# Shaping a nanobody against Gp11

The surface of Gp11 that this nanobody covers joins a stretch of β-sheet, a neighbouring loop and a short acidic and polar helical patch. It offers a mixture of charged, aromatic and aliphatic side chains.

Gp11 sequence: MTEADLYPHLAHLAGGQVYPYVAPLLDGRPSVALPWVVFSLISSVSADVMGGQAESSVSVQIDVYAGTVTQARQIRQDAREAIMLLAPGSVSEMQDYIPENRCYRATLEFQVTV

Starting nanobody sequence: QVQLVESGGGSVQAGGSLRLSCAASGRTSSLLVLAWFRQAPGKERENVAVIIRNGAFIYYAESVKGRFTISRDNAKNTVYLQMNSLKPEDTAVYYCAADPRSVALVSFASQYAYWGQGTQVTVSS

Here is the predicted structure of the unmutated complex.
């Protein structure tokens, strides 16, 4: 699984402001208005399953940045529904506040076996 | 839970090169974002370079573009900063920083959970 495989599932979120790893930057700061979504491929683990063929597991992290916790959680729920076709496992969610950007972050982490 | 230790600092003439290393130990498989920051005397700590994952995204501060290269060796749990064409303005304590999650403001020190103790770089004219 690559970034190009994941993006089409998420592309409609946050008015289309969906980016791999980091939002667009201008002078080291985000150049887009809230809300936005980033997605990250954290790890890839391979295991042999039949005589040297490998089954891979990819950990995915989706972070929603929004001006309210309610909006952040809603966009994260939309993301969770959008990736259900990938048969996600080990789903976890968390949220926090980022004072320096005056925004909330809602995180969705899951695994996809390929 | 993660420890970061910088090395490779020292003194060099302007135009010279140095390579900094940052050795990570502990739960290093969870680190998504790694960065180099620097702090000159009397100035605030500033971002130099960022690497996400194994190079899926790389960012450089404008002042170092074309001269510095950040890289990561997962087998050694080490992040490097190759510094070429050094200038006296590059004189600072250089810090390694890391975080297990994506960061909203990659250039902001407050976004990073883990920090090294720093290594001094001095560039003489």
């Amino acid at each position: 699984m690559t970034e190009a495989d994941l993006y089409p599932h998420l592309a409609h979120l946050a008015g289309g402001q969906v980016y791999p790893y980091v939002a667009p930057l201008l002078d080291g700061r985000p150049s887009v208005a809230l809300p936005w979504v980033v997605f990250s491929l954290i790890s890839s683990v391979s295991a042999d399953v039949m005589g040297g063929q490998a089954e891979s597991s990819v950990s995915v992290q989706i972070d929603v940045y929004a001006g309210t916790v309610t909006q952040a959680r809603q966009i994260r729920q939309d993301a969770r529904e959008a990736i259900m076709l990938l048969a996600p496992g080990s789903v976890s969610e968390m949220q926090d506040y980022i004072p320096e950007n005056r925004c909330y972050r809602a995180t969705l982490e899951f695994q996809v076996t390929v | 839970q993660v420890q970061l230790v910088e090395s490779g600092g020292g003194s060099v003439q302007a135009g010279g090169s140095l390579r900094l290393s940052c050795a990570a130990s502990g739960r290093t498989s969870s680190l998504l974002v790694l960065a180099w920051f620097r702090q000159a005397p009397g100035k605030e700590r500033e971002n130099v370079a960022v690497i996400i994952r194994n190079g899926a995204f790389i960012y450089y501060a404008e002042s170092v573009k074309g001269r510095f290269t950040i890289s990561r060796d997962n087998a050694k749990n080490t992040v490097y900063l190759q510094m070429n064409s050094l200038k006296p303005e590059d004189t600072a304590v250089y810090y390694c920083a890391a975080d297990p999650r994506s960061v909203a403001l990659v250039s902001f020190a407050s976004q990073y959970a883990y920090w090294g103790q720093g290594t001094q770089v001095t560039v003489s004219s």

Numbering is sequential along each chain, with no antibody scheme applied. At the start, the binder's CDR2 lies against the target loop around Tyr21, while CDR3 reaches from the target's sheet, near Asp63 and Asp96, to its helical Glu100 and Asn101.

All structures and outcomes here are model predictions, untested by experiment. Every replacement is in the binder, and each mutant is compared with the parent sequence, meaning the best design so far.

## 1. R101Y

What happens when tyrosine takes the place of this CDR3 arginine? Predicted affinity falls. Binder Arg101 forms salt bridges with target Asp63 and Asp96 and a hydrogen bond with target Thr107. The neutral ring merely rests against target Gln61, and binder Ser102 also loses its hydrogen bonds to target Tyr65. The lost charge pairing is a likely cause.

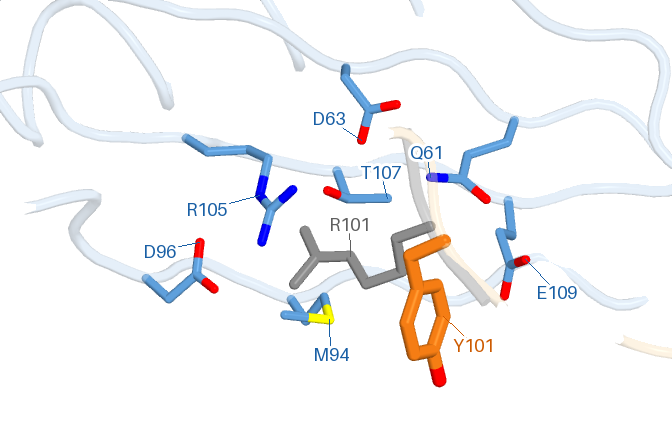
R101Y near target Asp63, Asp96 and Thr107, with the old side chain gray, the new one orange and target residues blue. Dashes in these pictures mark polar contacts in a single prediction; the text follows the consensus of the predictions, so the two can differ.

## 2. R53F, F57V and A104V

How do these hydrophobic replacements fare together? The mutant is inferior by the score. In CDR2, Phe53 cannot make arginine's hydrogen bonds to target Tyr21 and the Leu41 backbone, and Val57 loses phenylalanine's packing against target Val22 and Leu25. Binder Val104 reaches target Trp36 as well as Tyr65, but the CDR2 losses seem to outweigh that.

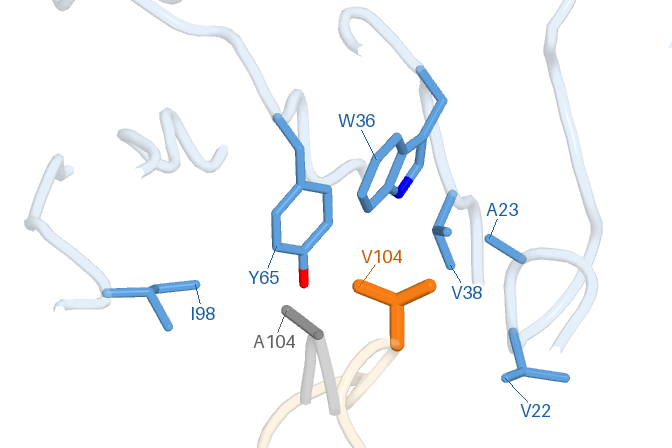
A104V beside target Trp36 and Tyr65.

## 3. S107T

Does an extra methyl group in CDR3 matter? The modelled interface improves, and S107T is carried forward. Serine only grazes target Gly28, whereas threonine packs against it and hydrogen-bonds to its backbone. Glycine leaves the main chain exposed, which plausibly suits a small, branched polar partner. The gain comes even though binder Ser102 loses hydrogen bonds to target Asp63 and Tyr65.

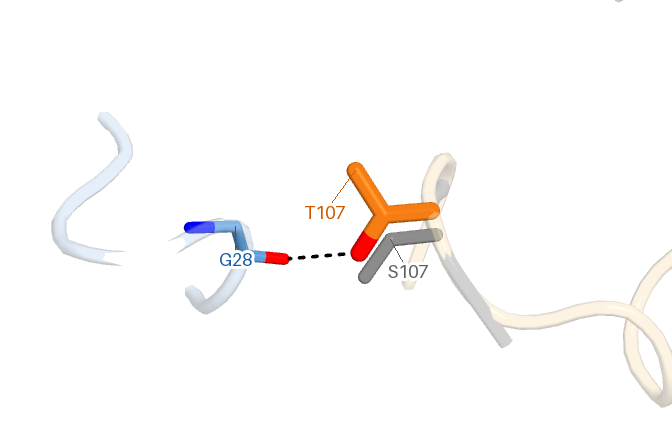
S107T beside target Gly28.

## 4. L105T and S110H

What comes of this pair in CDR3? The calculation favors it, and both replacements join the parent sequence. Binder Leu105 packs against target Pro30, Glu100 and Asn101; threonine instead leans on target Arg29 and hydrogen-bonds to Asn101. Binder His110 gives up serine's hydrogen bond to target Glu100, and binder Arg101 loses its salt bridge to target Asp63. Threonine's fit to a polar patch may explain the gain, though neither replacement is tested alone.

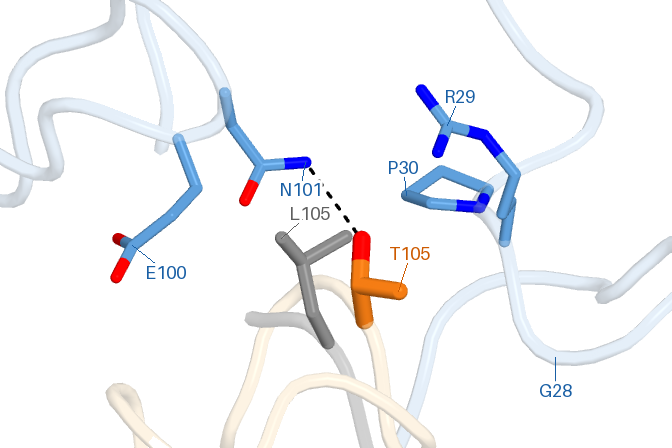
L105T among target Arg29, Pro30, Glu100 and Asn101.

## 5. R101Q and T105H

Can other polar side chains serve at these positions? Predicted affinity falls sharply. Binder His105 retains a hydrogen bond to target Asn101, but binder Gln101 touches only target Gln61, losing the salt bridge to target Asp96 and the hydrogen bond to target Thr107. Binder Val106 also loses its backbone bond to target Gly28. Removing the arginine is the main suspect.

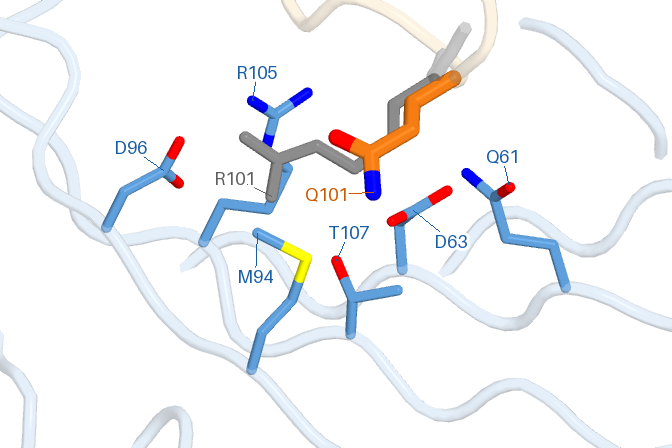
R101Q near target Gln61, Asp96 and Thr107.

## 6. L32Y, R101Y and S102F

How does the interface respond to aromatic rings in CDR1 and CDR3? It deteriorates greatly in the model, which finds no reliable binding position. In the parent sequence, Leu32 packs against target Tyr21 and Ser40, and Ser102 again hydrogen-bonds to target Asp63 and Tyr65. The rings remove serine's hydroxyl and arginine's charge while probably crowding the sheet.

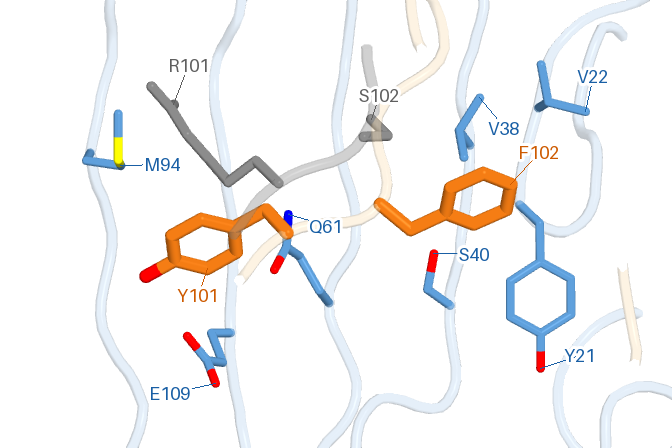
S102F and R101Y near target Val38, Ser40, Gln61 and Met94.

## 7. R53W, F108G and A109S

What about a ring added in CDR2 and another removed from CDR3? This mutant is superior by the score and becomes the parent sequence. Binder Trp53 only brushes target Ile42, Gly108 gives up packing against target Glu100, and Ser109 makes no lasting contact, so their own contacts do not explain the gain. Nearby, binder Thr105 now packs against target Glu100, and binder Gln111 hydrogen-bonds to it. Perhaps the loop settles more comfortably.

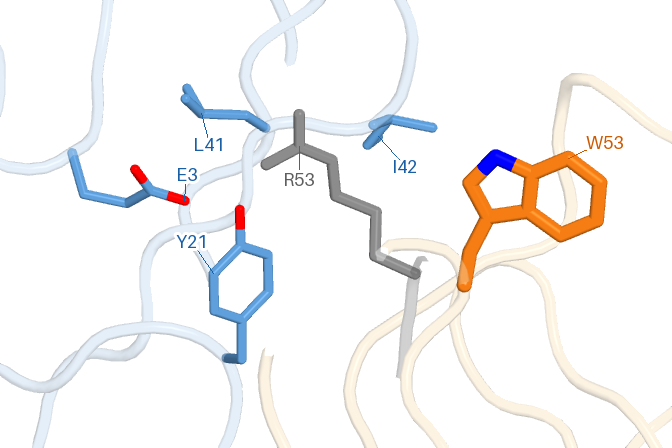
R53W near target Leu41 and Ile42.

## 8. S30G

Does trimming this CDR1 serine make a difference? Predicted affinity is essentially unchanged, so the parent sequence stays. Serine has no stable contact and glycine only skims target Ile42, suggesting that this position lies outside the working interface.

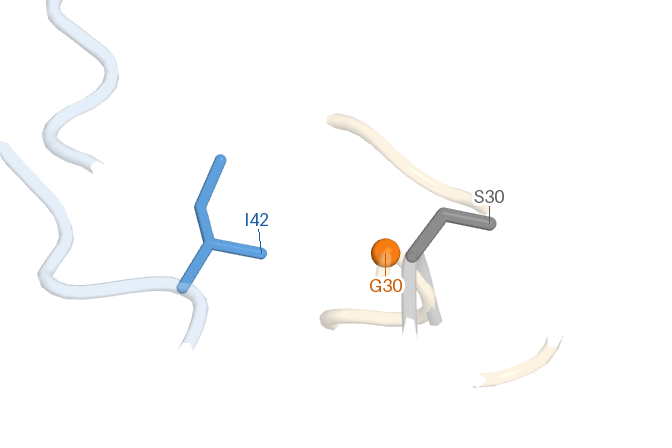
S30G near target Ile42.

## 9. S102P and T105G

What follows when proline and glycine enter CDR3? The calculation strongly disfavors the mutant and cannot place it with confidence. Binder Ser102 hydrogen-bonds to target Asp63 and Tyr65, and through its backbone to target Tyr65 and Arg105. Proline has neither a hydroxyl nor a backbone NH, while glycine removes the group that bonds to target Asn101. Either could unseat the loop.

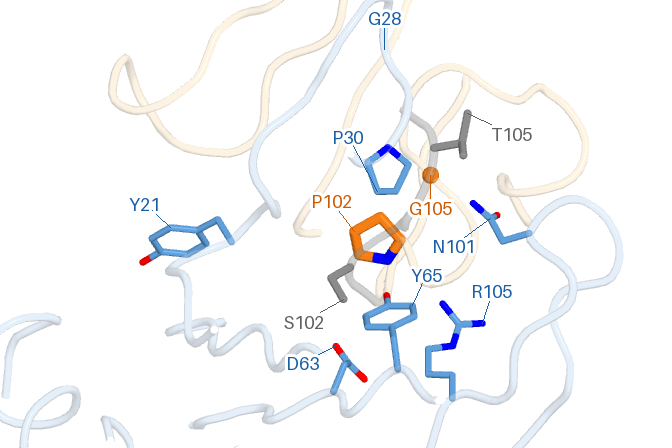
S102P and T105G laid onto the earlier design's pose, near target Asp63, Tyr65 and Asn101.

## 10. R101Y

How does this tyrosine fare in the current parent sequence? It is predicted to diminish binding greatly, and no dependable pose emerges. Binder Arg101 pairs with target Asp96, bonds to target Thr107 and packs against target Gln61, Met94 and Arg105. That network apparently outweighs any repulsion between the neighbouring arginines, and tyrosine cannot reproduce it.

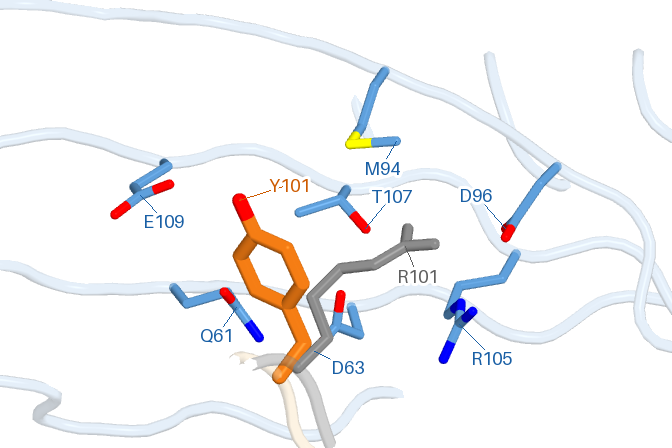
R101Y laid onto the earlier design's pose, near target Met94, Asp96, Arg105 and Thr107.

## 11. S30G and I58T

Does the CDR1 glycine behave differently alongside a CDR2 threonine? The score is about level, and neither replacement is kept. Binder Gly30 again grazes target Ile42, while neither isoleucine nor threonine at 58 holds a contact, so the change in polarity probably matters little.

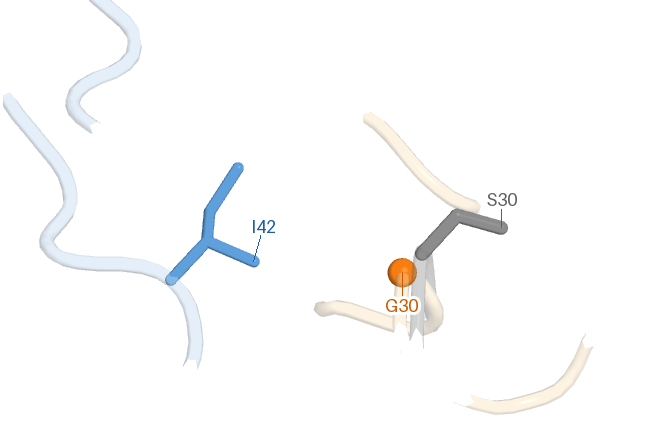
S30G near target Ile42.

## 12. Y59R, P100Q and R101E

What does rearranging charge across CDR2 and CDR3 do? The modelled interface deteriorates severely, leaving no trustworthy pose. In the parent sequence, Tyr59 packs against target Gly28 and bonds to its backbone, while Pro100 hardly touches target Gln61. A glutamate at binder position 101 would face target Asp96, plausibly turning attraction into repulsion, though the other replacements may contribute.

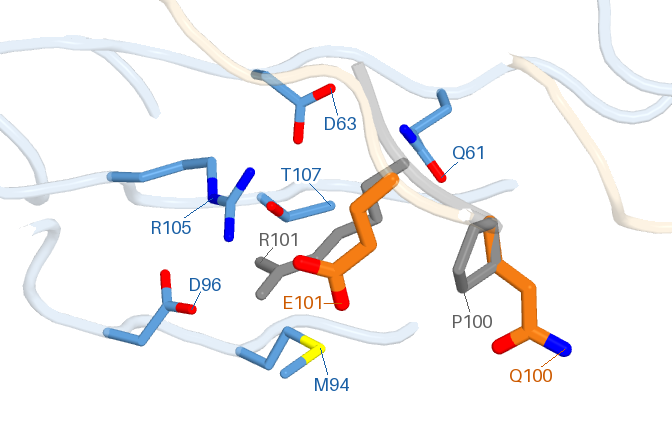
R101E and P100Q laid onto the earlier design's pose, near target Gln61, Asp63 and Asp96.

## 13. I52K, S102T and G108S

Are these replacements compatible with the site? The mutant is far inferior by the score, and its placement is uncertain. Binder Ile52 packs against target Tyr21 and Val22, an uninviting spot for lysine's charge. Threonine at 102 keeps a hydroxyl, but its methyl could disturb the bonds to target Asp63 and Tyr65. Binder Gly108 has little contact to lose. The blame cannot be assigned to one replacement.

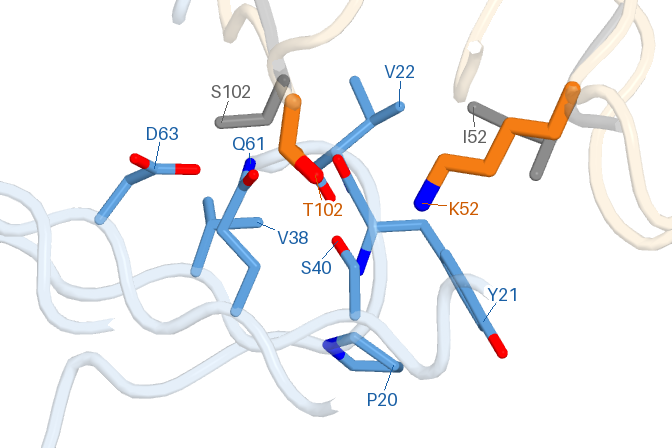
S102T and I52K laid onto the earlier design's pose, near target Tyr21, Val22 and Asp63.

## 14. H110N

What changes with asparagine late in CDR3? Predicted affinity holds roughly steady, and histidine stays. Binder His110 has no persistent contact and asparagine only brushes target Glu100, so neither seems to contribute much directly.

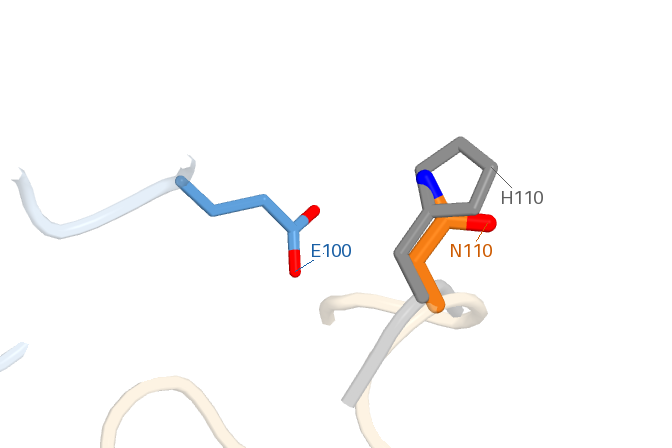
H110N near target Glu100.

## 15. R101K

Can lysine stand in for arginine? Predicted affinity drops steeply. Binder Lys101 still packs against target Gln61, Met94 and Arg105, and its charge remains close to that arginine. Yet the salt bridge to target Asp96 and the hydrogen bond to target Thr107 are gone. Positive charge alone appears insufficient: the site probably needs the reach and branched hydrogen bonding of a guanidinium group.

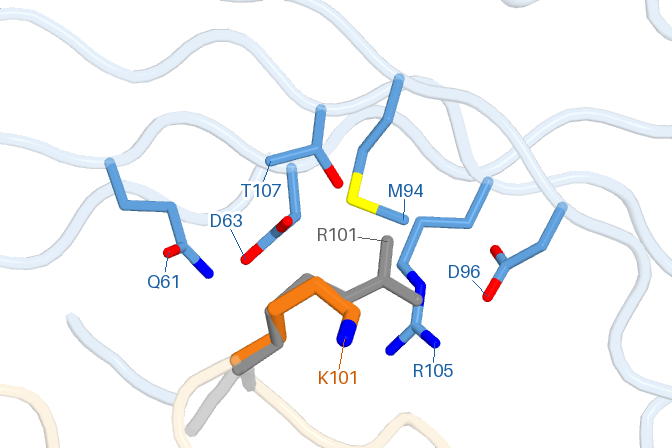
R101K near target Asp96, Arg105 and Thr107.

## 16. L32V, F57S and V106L

How does resizing a side chain in each CDR work out? The calculation strongly disfavors it. Binder Val32 keeps target Ser40 but loses Tyr21, and Ser57 abandons phenylalanine's packing against target Val22 and Leu25. Binder Leu106 retains target Leu25 and the backbone bond to Gly28, but no longer packs against that glycine. Thinner hydrophobic cover on the target loop is a likely cause, despite new contacts elsewhere.

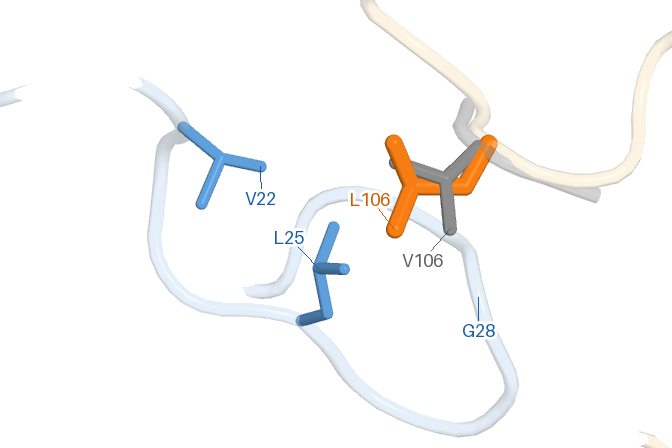
V106L beside target Val22, Leu25 and Gly28.

## 17. P100Q and G108K

What do these longer polar side chains bring to CDR3? They are predicted to diminish binding. Binder Gln100, like proline, scarcely touches target Gln61. Binder Lys108 lands near the positive target Arg29 instead of pairing with target Glu100, and binder Thr105 loses its packing against that glutamate. Repulsion may be responsible, as may the loss of proline's rigidity.

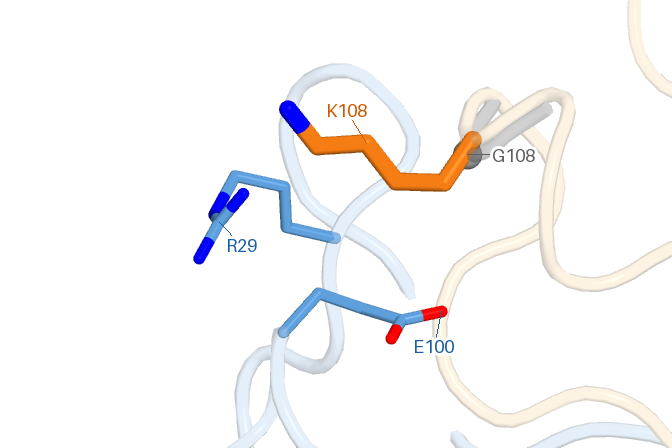
G108K near target Arg29 and Glu100.

## 18. A104I and T105E

How does the site receive isoleucine and glutamate here? The modelled interface deteriorates drastically, with no convincing placement. Binder Ala104 sits against target Tyr65, where isoleucine may be too bulky. Glutamate would replace the compact threonine that bonds to target Asn101, bringing negative charge close to target Glu100.

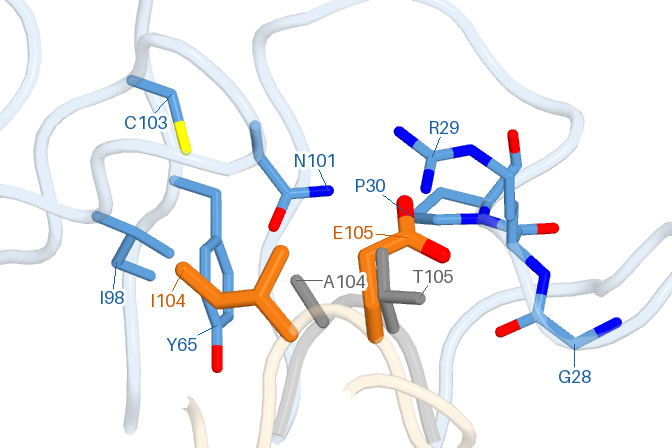
T105E and A104I laid onto the earlier design's pose, near target Arg29, Tyr65 and Asn101.

## 19. T105L, G108F and S109A

What if these positions return to their starting residues? The mutant is inferior by the score. Binder Leu105 packs against target Pro30, Glu100 and Asn101, Phe108 against target Arg29 and Glu100, and Ala109 stays out of contact. However, threonine's hydrogen bond disappears, and binder Val106 loses target Leu25 and its backbone bond to target Gly28. The added bulk may shift CDR3 away from that loop.

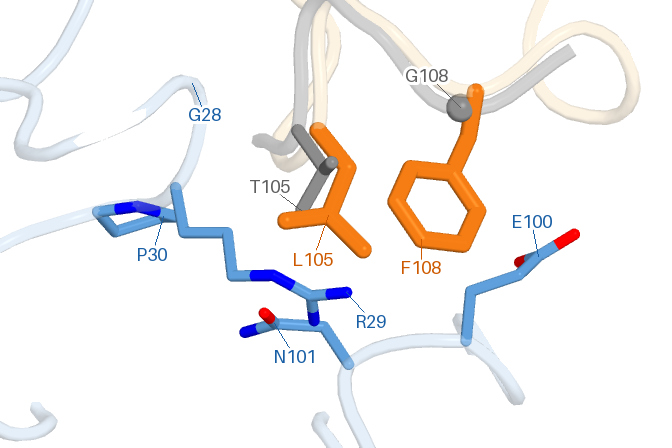
T105L and G108F near target Arg29, Pro30, Glu100 and Asn101.

## The resulting design

The best design overall is mutant 7, which carries R53W, L105T, S107T, F108G, A109S and S110H. It is far superior to the start by the score, and its interface is predicted with confidence.

Final nanobody sequence: QVQLVESGGGSVQAGGSLRLSCAASGRTSSLLVLAWFRQAPGKERENVAVIIWNGAFIYYAESVKGRFTISRDNAKNTVYLQMNSLKPEDTAVYYCAADPRSVATVTGSHQYAYWGQGTQVTVSS

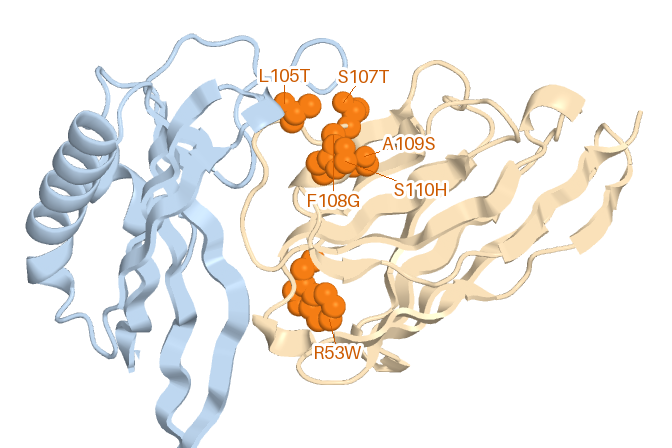
The whole final complex, with Gp11 pale blue, the nanobody pale orange and side chains that differ from the start as orange spheres.

## What Gp11 asks of a binder

Above all, the predictions favor arginine at binder position 101, paired with target Asp96 and bonded to target Thr107. Tyrosine and even lysine fall short as lone replacements. Beside it, they favor Ser102 for hydrogen bonds to target Asp63 and Tyr65, and a small Ala104 against that tyrosine, although both are varied only in combinations.

Along the target loop, the favored designs keep binder Leu32, Ile52 and Phe57 as hydrophobic cover for target Tyr21, Val22 and Leu25. Binder Tyr59, Val106 and Thr107 gather around target Gly28, with the threonine's benefit shown in isolation. At the helical patch, the calculation prefers a compact polar Thr105 bonded to target Asn101, with binder Gly108 leaving room and Gln111 bonding to target Glu100 and Asn101.

The predictions argue against shrinking binder Phe57, enlarging Ser102, or adding charge at binder positions 52, 105 or 108, though all of this rests on combined replacements. Binder positions 30, 58 and 110 appear tolerant of the modest changes tried.